Client: This site on a tetratricopeptide repeat-containing protein from Actinomycetes is mostly helical, with acidic and basic side chains crowded together. How does a nanobody pair with one charge without being repelled by its neighbour?

The target sequence is: MLTPEFKSGTSSDEGRTLLPSLAAQLTGDPDTARDGFERVFKARKGTHSGDVADVLLGNLLIQSGDPAAALEPLSYTRGRCDGTFAGYAAHLEWHVLIGQDEKERASKVLQ

The starting nanobody is: QVQLVESGGGLVQAGGSLRLSCAASRSTSIPSSMGWYRQAPGKQRELVADIKSSGRTLYADSVKGRFTIARDNAKNTAYLQMNSLKPEDTAVYYCNAFFLDYRYLDLWGQGTQVTVSS

Modelled complex:
């Protein structure tokens, strides 16, 4: 169910909003990509485009060697979304927590 | 239970300054992030500034160079210094804090009115 606090944009607006960050990631500039995904997430918090930015941010942070920083975007997505999106976020969050030897927290994420 | 206590709003002339405060009371952990959002009448709520527990900051383009966010993790408090205020900054400012520990709490303050007169 969509949250009433933030309204989602169209799919074309979402693509345009994320393109600069995706381009930075693809051209090997993860710091610029990270900043861009975080800006979209915070600016569009509570919307589909914000959730997409949030998952992309989480994945980027894991791939770029800063998995501890991924916990916030992944935890937010897991708590806000349903179904496959939340499951994907929970799986990544679990992986990060296991890597940090946070076994009790990791088990709670999958429940 | 964790609560956000906001202060610092008011009426100020264009070019003036205000400082907002937001404290997360009764918390046994520090927020992963704290920040401010604002909403003007008839407009969507928008990000103003966010700060992570690490100190990493994020600003809306419209406030960059004029606003500074900081936090005191010992007091679980964030501060937003707003300089060179413009009538366009007039809005209700909402503090937000997100916590990783225990529950996935995304807390919002009640809002503080900031009015910038020309």
């Amino acid at each position: 169910m969509l949250t009433p606090e933030f309204k989602s944009g169209t799919s074309s607006d979402e693509g345009r909003t994320l393109l600069p960050s995706l381009a930075a990631q693809l051209t090997g500039d993860p710091d610029t990509a990270r900043d861009g995904f975080e800006r979209v997430f915070k600016a569009r918090k509570g919307t589909h485009s914000g959730d997409v930015a949030d998952v992309l941010l989480g994945n980027l942070l894991i791939q770029s060697g800063d998995p501890a920083a991924a916990l916030e975007p992944l935890s937010y997505t897991r708590g806000r979304c349903d179904g496959t999106f939340a499951g994907y976020a929970a799986h990544l969050e679990w992986h990060v927590l296991i890597g940090q030897d946070e076994k009790e927290r990791a088990s709670k994420v999958l429940q | 239970q964790v609560q956000l206590v906001e202060s610092g709003g008011g009426l100020v002339q264009a070019g003036g300054s205000l400082r907002l405060s937001c404290a997360a009371s009764r918390s046994t952990s520090i927020p992963s992030s704290m920040g401010w959002y604002r909403q003007a009448p008839g407009k969507q709520r928008e990000l103003v500034a966010d700060i992570k527990s690490s100190g990493r900051t994020l600003y809306a383009d419209s406030v960059k160079g004029r606003f500074t966010i900081a936090r005191d993790n010992a007091k679980n408090t964030a501060y937003l210094q707003m300089n060179s205020l413009k009538p366009e900054d007039t809005a209700v400012y909402y503090c937000n804090a997100f916590f990783l520990d225990y529950r996935y709490l995304d807390l919002w303050g009640q809002g503080t009115q900031v009015t910038v007169s020309s």

Consultant: We can compare each mutant with the incumbent, the best design up to that point. All structures and binding outcomes here are computer predictions, not measurements. Numbering runs sequentially along each chain, without an antibody scheme.

Client: Is predicted binding lost with F98K/Y104W, both in the binder's CDR3?

Consultant: Yes, it is predicted to decline sharply. Binder F98 lies against target E72, S75 and Y76, while binder Y104 only grazes S75. The mutant has no reliable placement. Lysine might seem a good partner for the glutamate, but it probably cannot replace a ring's broad packing surface. The bulkier tryptophan may also contribute.

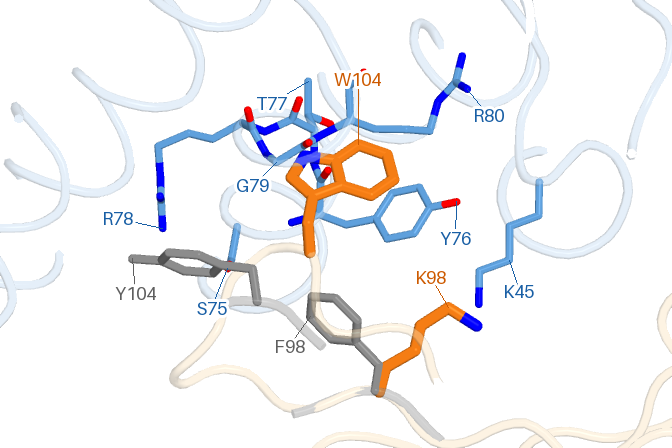
F98K/Y104W laid onto the earlier pose, with old side chains gray, new ones orange, and target residues including S75, Y76 and R78 blue. Only one of the repeated predictions is pictured each time, with dashes for its possible hydrogen bonds; a bond that most other predictions lack is treated as absent in the text.

Client: Does K52S/L58I, in CDR2, strengthen or weaken the modelled complex?

Consultant: It greatly weakens the modelled complex. Binder K52 forms salt bridges with target E38 and E72, and binder L58 rests on target E38, R39 and K42. No dependable pose emerges for the mutant. Serine is short and uncharged, and isoleucine branches closer to the backbone than leucine, so lost charge pairing, altered packing or both could be responsible.

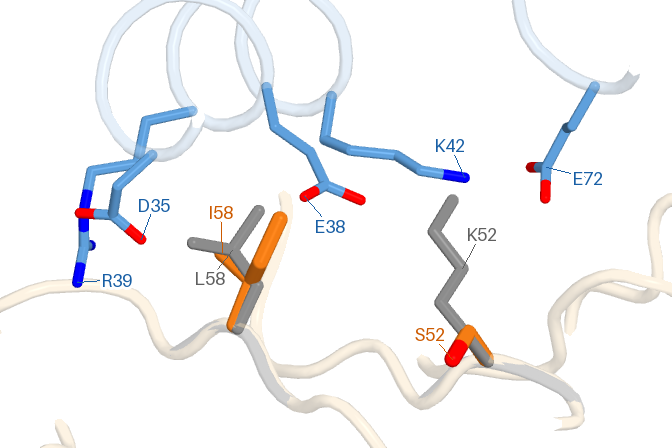
K52S/L58I laid onto the earlier pose beside target E38, R39, K42 and E72.

Client: Could R56K/L100K cost the binder some of its predicted grip?

Consultant: Yes, the predicted grip loosens severely, leaving the binding position uncertain. In CDR2, binder R56 pairs with target E38 and lies against the like-charged R34. In CDR3, binder L100 covers target L71 and E72. Lysine keeps the charge at 56 but introduces one at a partly hydrophobic contact at 100. I suspect the latter, though neither is tested alone.

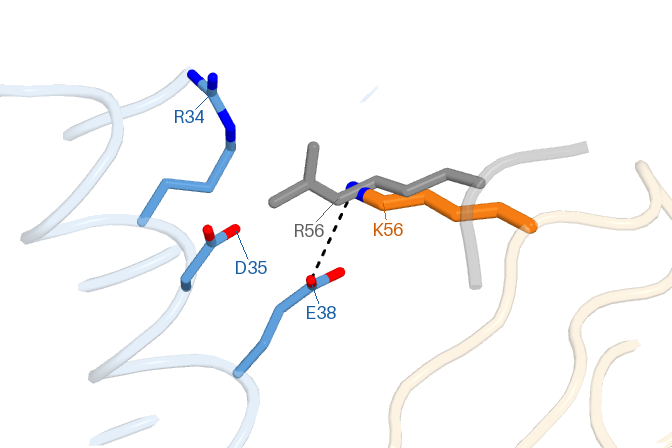
R56K with target R34, D35 and E38.

Client: Does K52R/D106A lose or gain computed affinity relative to the incumbent?

Consultant: It loses a great deal of computed affinity and has no convincing pose. Binder D106, in CDR3, bridges to target K45 and touches Y76, and alanine cannot supply that charge. Arginine at binder 52 stays positive, but its larger head may fit poorly between target E38 and E72, with K42 close by. Either replacement could be the cause.

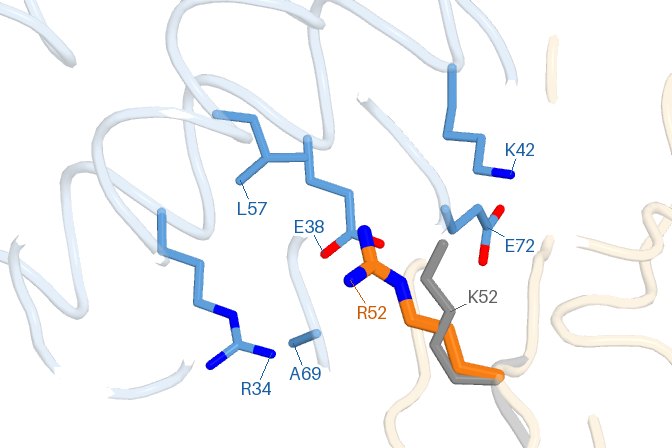
K52R laid onto the earlier pose near target E38, K42 and E72.

Client: Is predicted binding lost with Y59G, in CDR2?

Consultant: No, it is predicted to be roughly preserved. Binder Y59 makes a backbone hydrogen bond to target R39, and glycine keeps it. That suggests the ring adds little here, since a main-chain contact can survive removal of the side chain. With no gain, the starting design remains the incumbent.

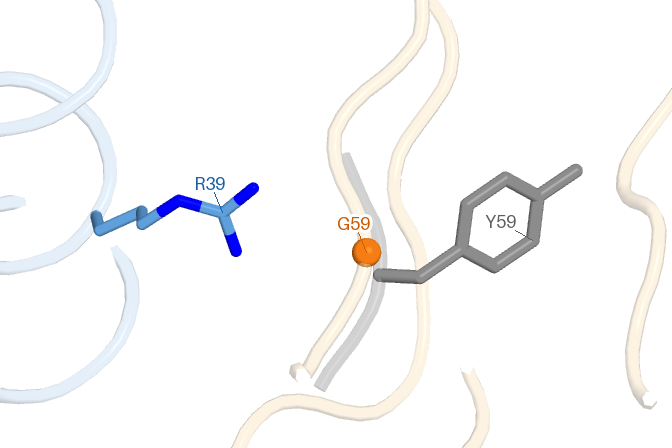
Y59G beside target R39.

Client: Does S33I/F98G strengthen or weaken the modelled complex?

Consultant: It weakens it greatly in the prediction, with no trustworthy arrangement remaining. Binder S33, in CDR1, hydrogen-bonds to target K42 and E72, a small hydroxyl serving opposite charges. Isoleucine has no such group. Glycine at binder 98 also removes the ring lying against target Y76, so polar and packing losses may compound each other.

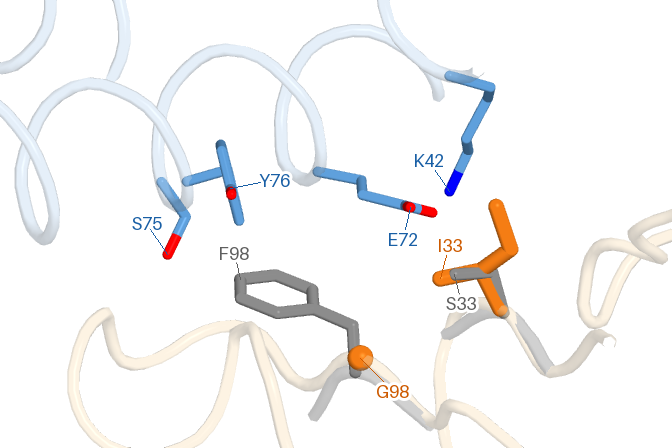
S33I/F98G laid onto the earlier pose with target K42, E72, S75 and Y76.

Client: Could F98Y cost the binder some of its predicted grip?

Consultant: No, the predicted grip tightens. Tyrosine keeps the ring against target E72 and Y76 and adds hydrogen bonds to target S75 and the backbone of Y76. Its hydroxyl plausibly satisfies polar groups at the edge of the patch. Elsewhere, binder Y104 gains a hydrogen bond to target E93, while binder R56 loses its bridge to target E38. F98Y becomes the incumbent.

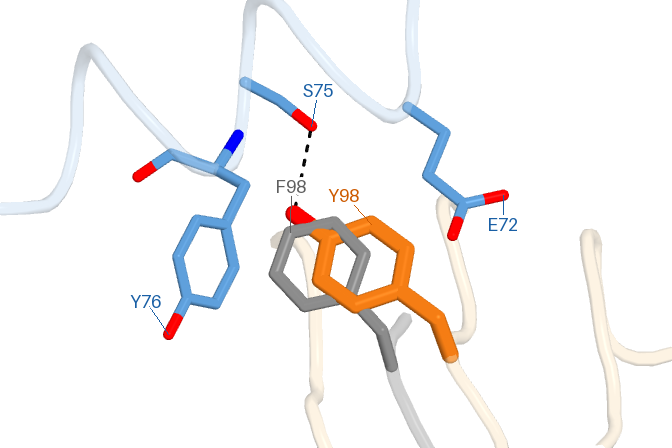
F98Y with target E72, S75 and Y76.

Client: Does R56Y lose or gain computed affinity against that incumbent?

Consultant: Neither, as computed affinity is about the same. Binder R56 now bridges to target D35 but still sits against the positive R34. Tyrosine gives up both attraction and repulsion and lies along target R34 and E38. Binder D50 also ceases to crowd the like-charged target E38. These effects may cancel, and the incumbent stays.

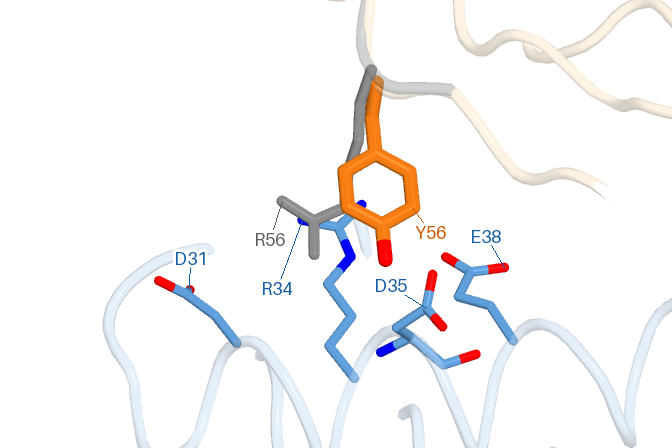
R56Y with target D31, R34, D35 and E38.

Client: Is predicted binding lost with the CDR2 charge reversals D50R/R56E?

Consultant: Yes, predicted binding declines steeply, and the mutant cannot be placed reliably. Binder D50 pairs with target K42 near E38, and binder R56 with target D35 near R34. Each reversal could relieve one repulsion, but would also set a like charge against a former partner. That is the probable hazard on such a mixed surface.

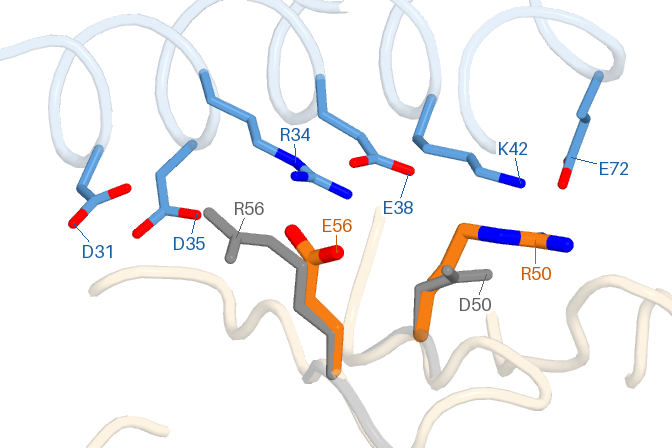
D50R/R56E laid onto the earlier pose near target R34, D35, E38 and K42.

Client: Does S33D/Y98F strengthen or weaken the modelled complex?

Consultant: It severely weakens the modelled complex, leaving no credible pose. Y98F removes the hydroxyl that reaches target S75 and Y76, but it simply restores the starting residue. This mutant is therefore the starting design plus S33D, which implicates aspartate in the lost pose. Where binder S33 bonds to both target K42 and E72, aspartate probably repels the glutamate.

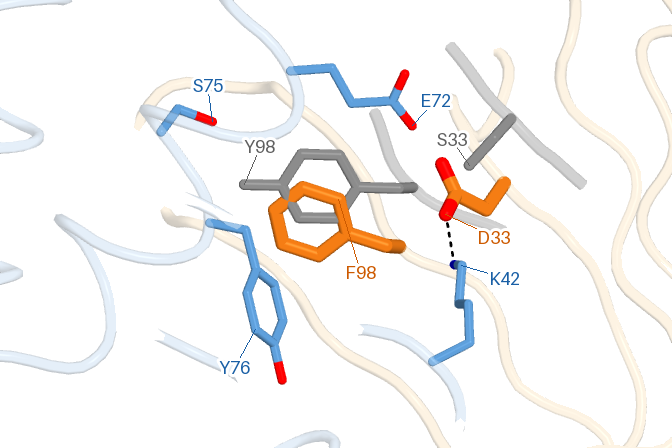
S33D/Y98F with target K42, E72, S75 and Y76.

Client: Could S33D/Y104R cost the binder some of its predicted grip?

Consultant: Yes, the grip is expected to loosen greatly, again without a clear pose. Binder Y104 leans on target S75 and R78 and hydrogen-bonds to E93. Arginine might pair with that glutamate, but would bring positive charge near target R78. With the suspect S33D also present, its own effect is unknown.

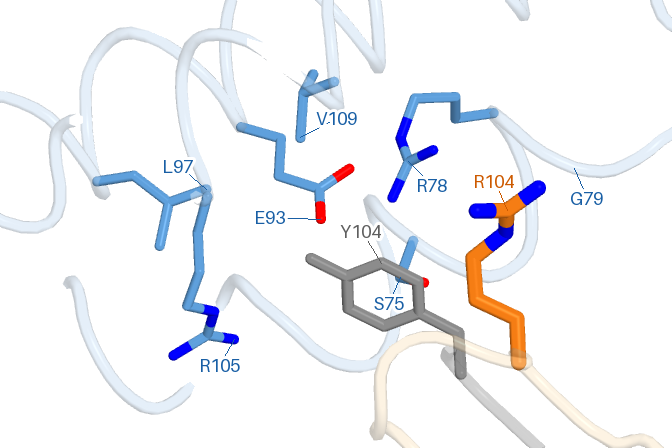
Y104R with target S75, R78, E93 and R105.

Client: Does R56Y/Y59Q lose or gain computed affinity?

Consultant: It gains computed affinity, and both replacements join the incumbent. Binder Y56 again trades arginine's charge interactions for packing against target R34 and E38, while binder Q59 retains the backbone bond to target R39. Binder Y104 shifts from target S75 and R78 toward G79. Since R56Y alone is neutral, glutamine appears to matter, by itself or in combination, but its contacts do not reveal why.

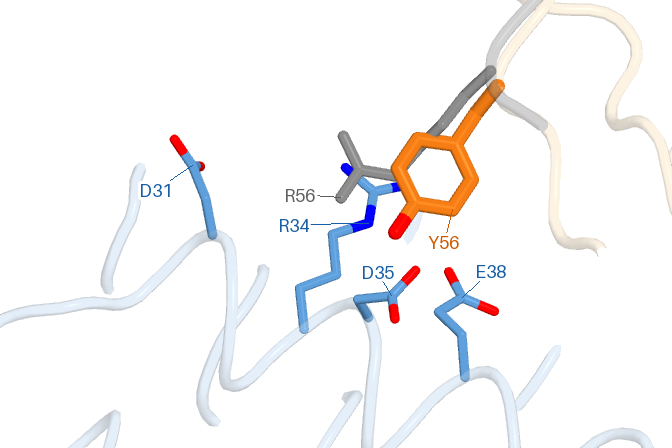
R56Y beside target R34, D35 and E38.

Client: Is predicted binding lost with S32A/N96D?

Consultant: No, predicted binding improves, and both replacements carry forward. In CDR3, binder N96 hydrogen-bonds to target K45, and the similarly sized aspartate turns this into a salt bridge alongside that of binder D106. In CDR1, alanine gives up the hydrogen bond from binder S32 to target E72 and only brushes it. The new charge pair is a plausible source of the gain, although the replacements are not separated.

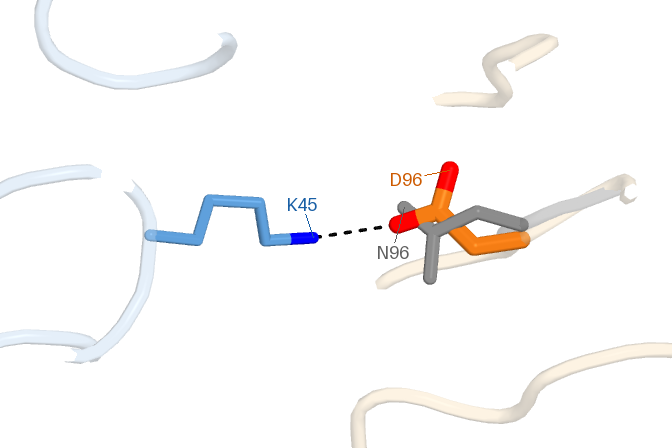
N96D beside target K45.

Client: Does L58F/Y104T strengthen or weaken the modelled complex?

Consultant: It weakens the modelled complex by a wide margin, and no firm placement results. Binder L58 fits against target E38 and K42, where phenylalanine may be too bulky. Binder Y104, back against target S75 and R78 in this incumbent, also bonds to E93, which threonine is probably too short to reach. Either could explain the decline.

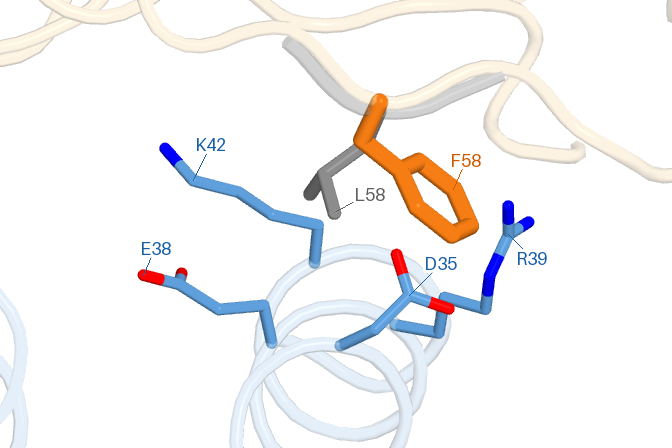
L58F laid onto the earlier pose near target D35, E38, R39 and K42.

Client: Could D96N/L100P cost the binder some of its predicted grip?

Consultant: Yes, the predicted grip loosens drastically, and the pose becomes uncertain. D96N removes a charge facing target K45, though earlier designs dock with asparagine there. That makes proline the likelier culprit: it replaces the leucine covering target L71 and E72 and constrains the CDR3 backbone. It is not tested alone, however.

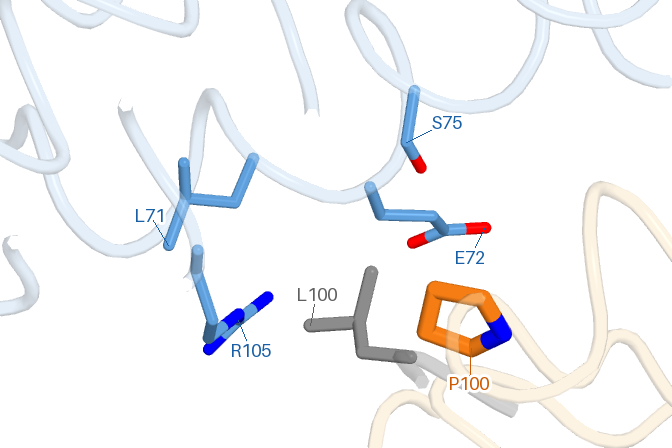
L100P with target L71, E72, S75 and R105.

Client: Does Y98W lose or gain computed affinity?

Consultant: It loses computed affinity heavily. Tryptophan still contacts target E72, S75 and Y76 and hydrogen-bonds to S75, but the bond to the Y76 backbone disappears. Phenylalanine lacks that bond too and also trails tyrosine, suggesting that this patch rewards a precisely placed hydroxyl more than extra ring area.

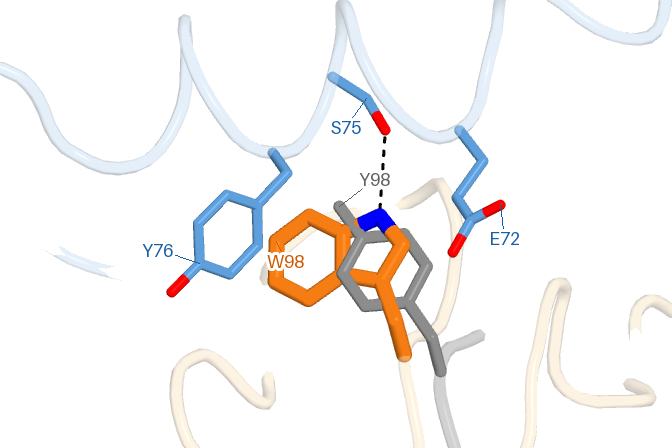
Y98W with target E72, S75 and Y76.

Client: Is predicted binding lost with D106F?

Consultant: Yes, predicted binding falls sharply, with no reliable pose. This single replacement removes the salt bridge from binder D106 to target K45 and substitutes a large nonpolar ring. Binder D96 apparently cannot compensate, though lost charge and added bulk may both matter. The incumbent stays.

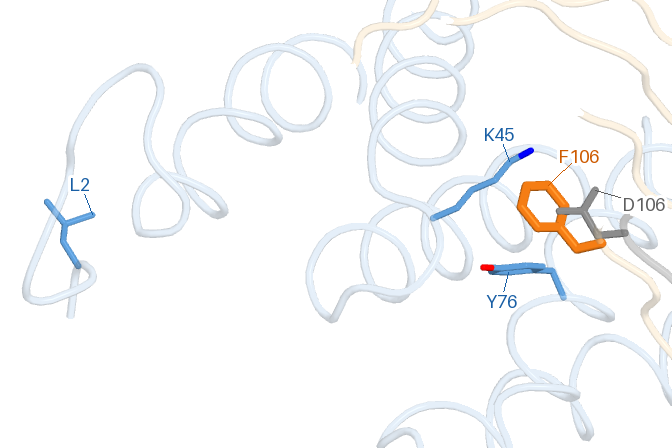
D106F with target L2, K45 and Y76.

Client: Which design comes out best overall?

Consultant: The one carrying S32A/R56Y/Y59Q/N96D/F98Y. It is predicted to bind far better than the start, with a confidently modelled interface.

Its sequence is: QVQLVESGGGLVQAGGSLRLSCAASRSTSIPASMGWYRQAPGKQRELVADIKSSGYTLQADSVKGRFTIARDNAKNTAYLQMNSLKPEDTAVYYCDAYFLDYRYLDLWGQGTQVTVSS

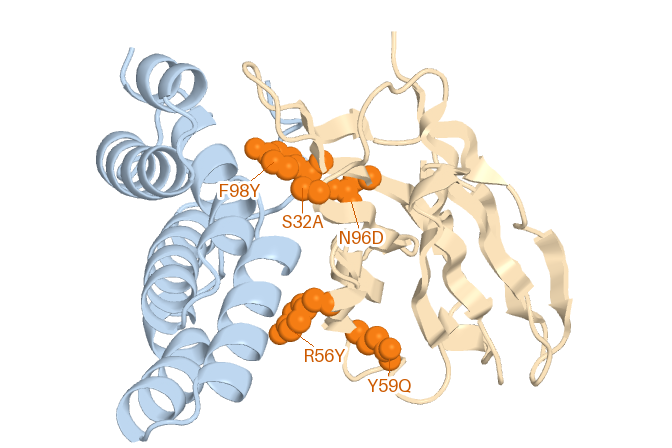
The whole final complex, with the target pale blue, the binder pale orange, and side chains that differ from the start as orange spheres.

Client: So what does this target want from a binder?

Consultant: The predictions favor tyrosine at binder 98, combining packing and hydrogen bonds around target E72, S75 and Y76. They favor locally matched charges: aspartates at binder 96 and 106 for target K45, aspartate at 50 for target K42, and lysine at 52 for target E38 and E72. Between target K42 and E72, a small neutral serine suits binder 33.

They also support keeping binder L58 and L100 for packing and Y104 for reaching target E93, though the evidence for these, as for 50, 52 and 96, comes from paired replacements. Binder 56 accepts tyrosine, and 59, which bonds through its backbone, tolerates very different side chains.

They argue against aspartate at binder 33, tryptophan at 98 and phenylalanine at 106, and more tentatively against lysine or proline at 100 and charge reversals that relieve one repulsion while creating another.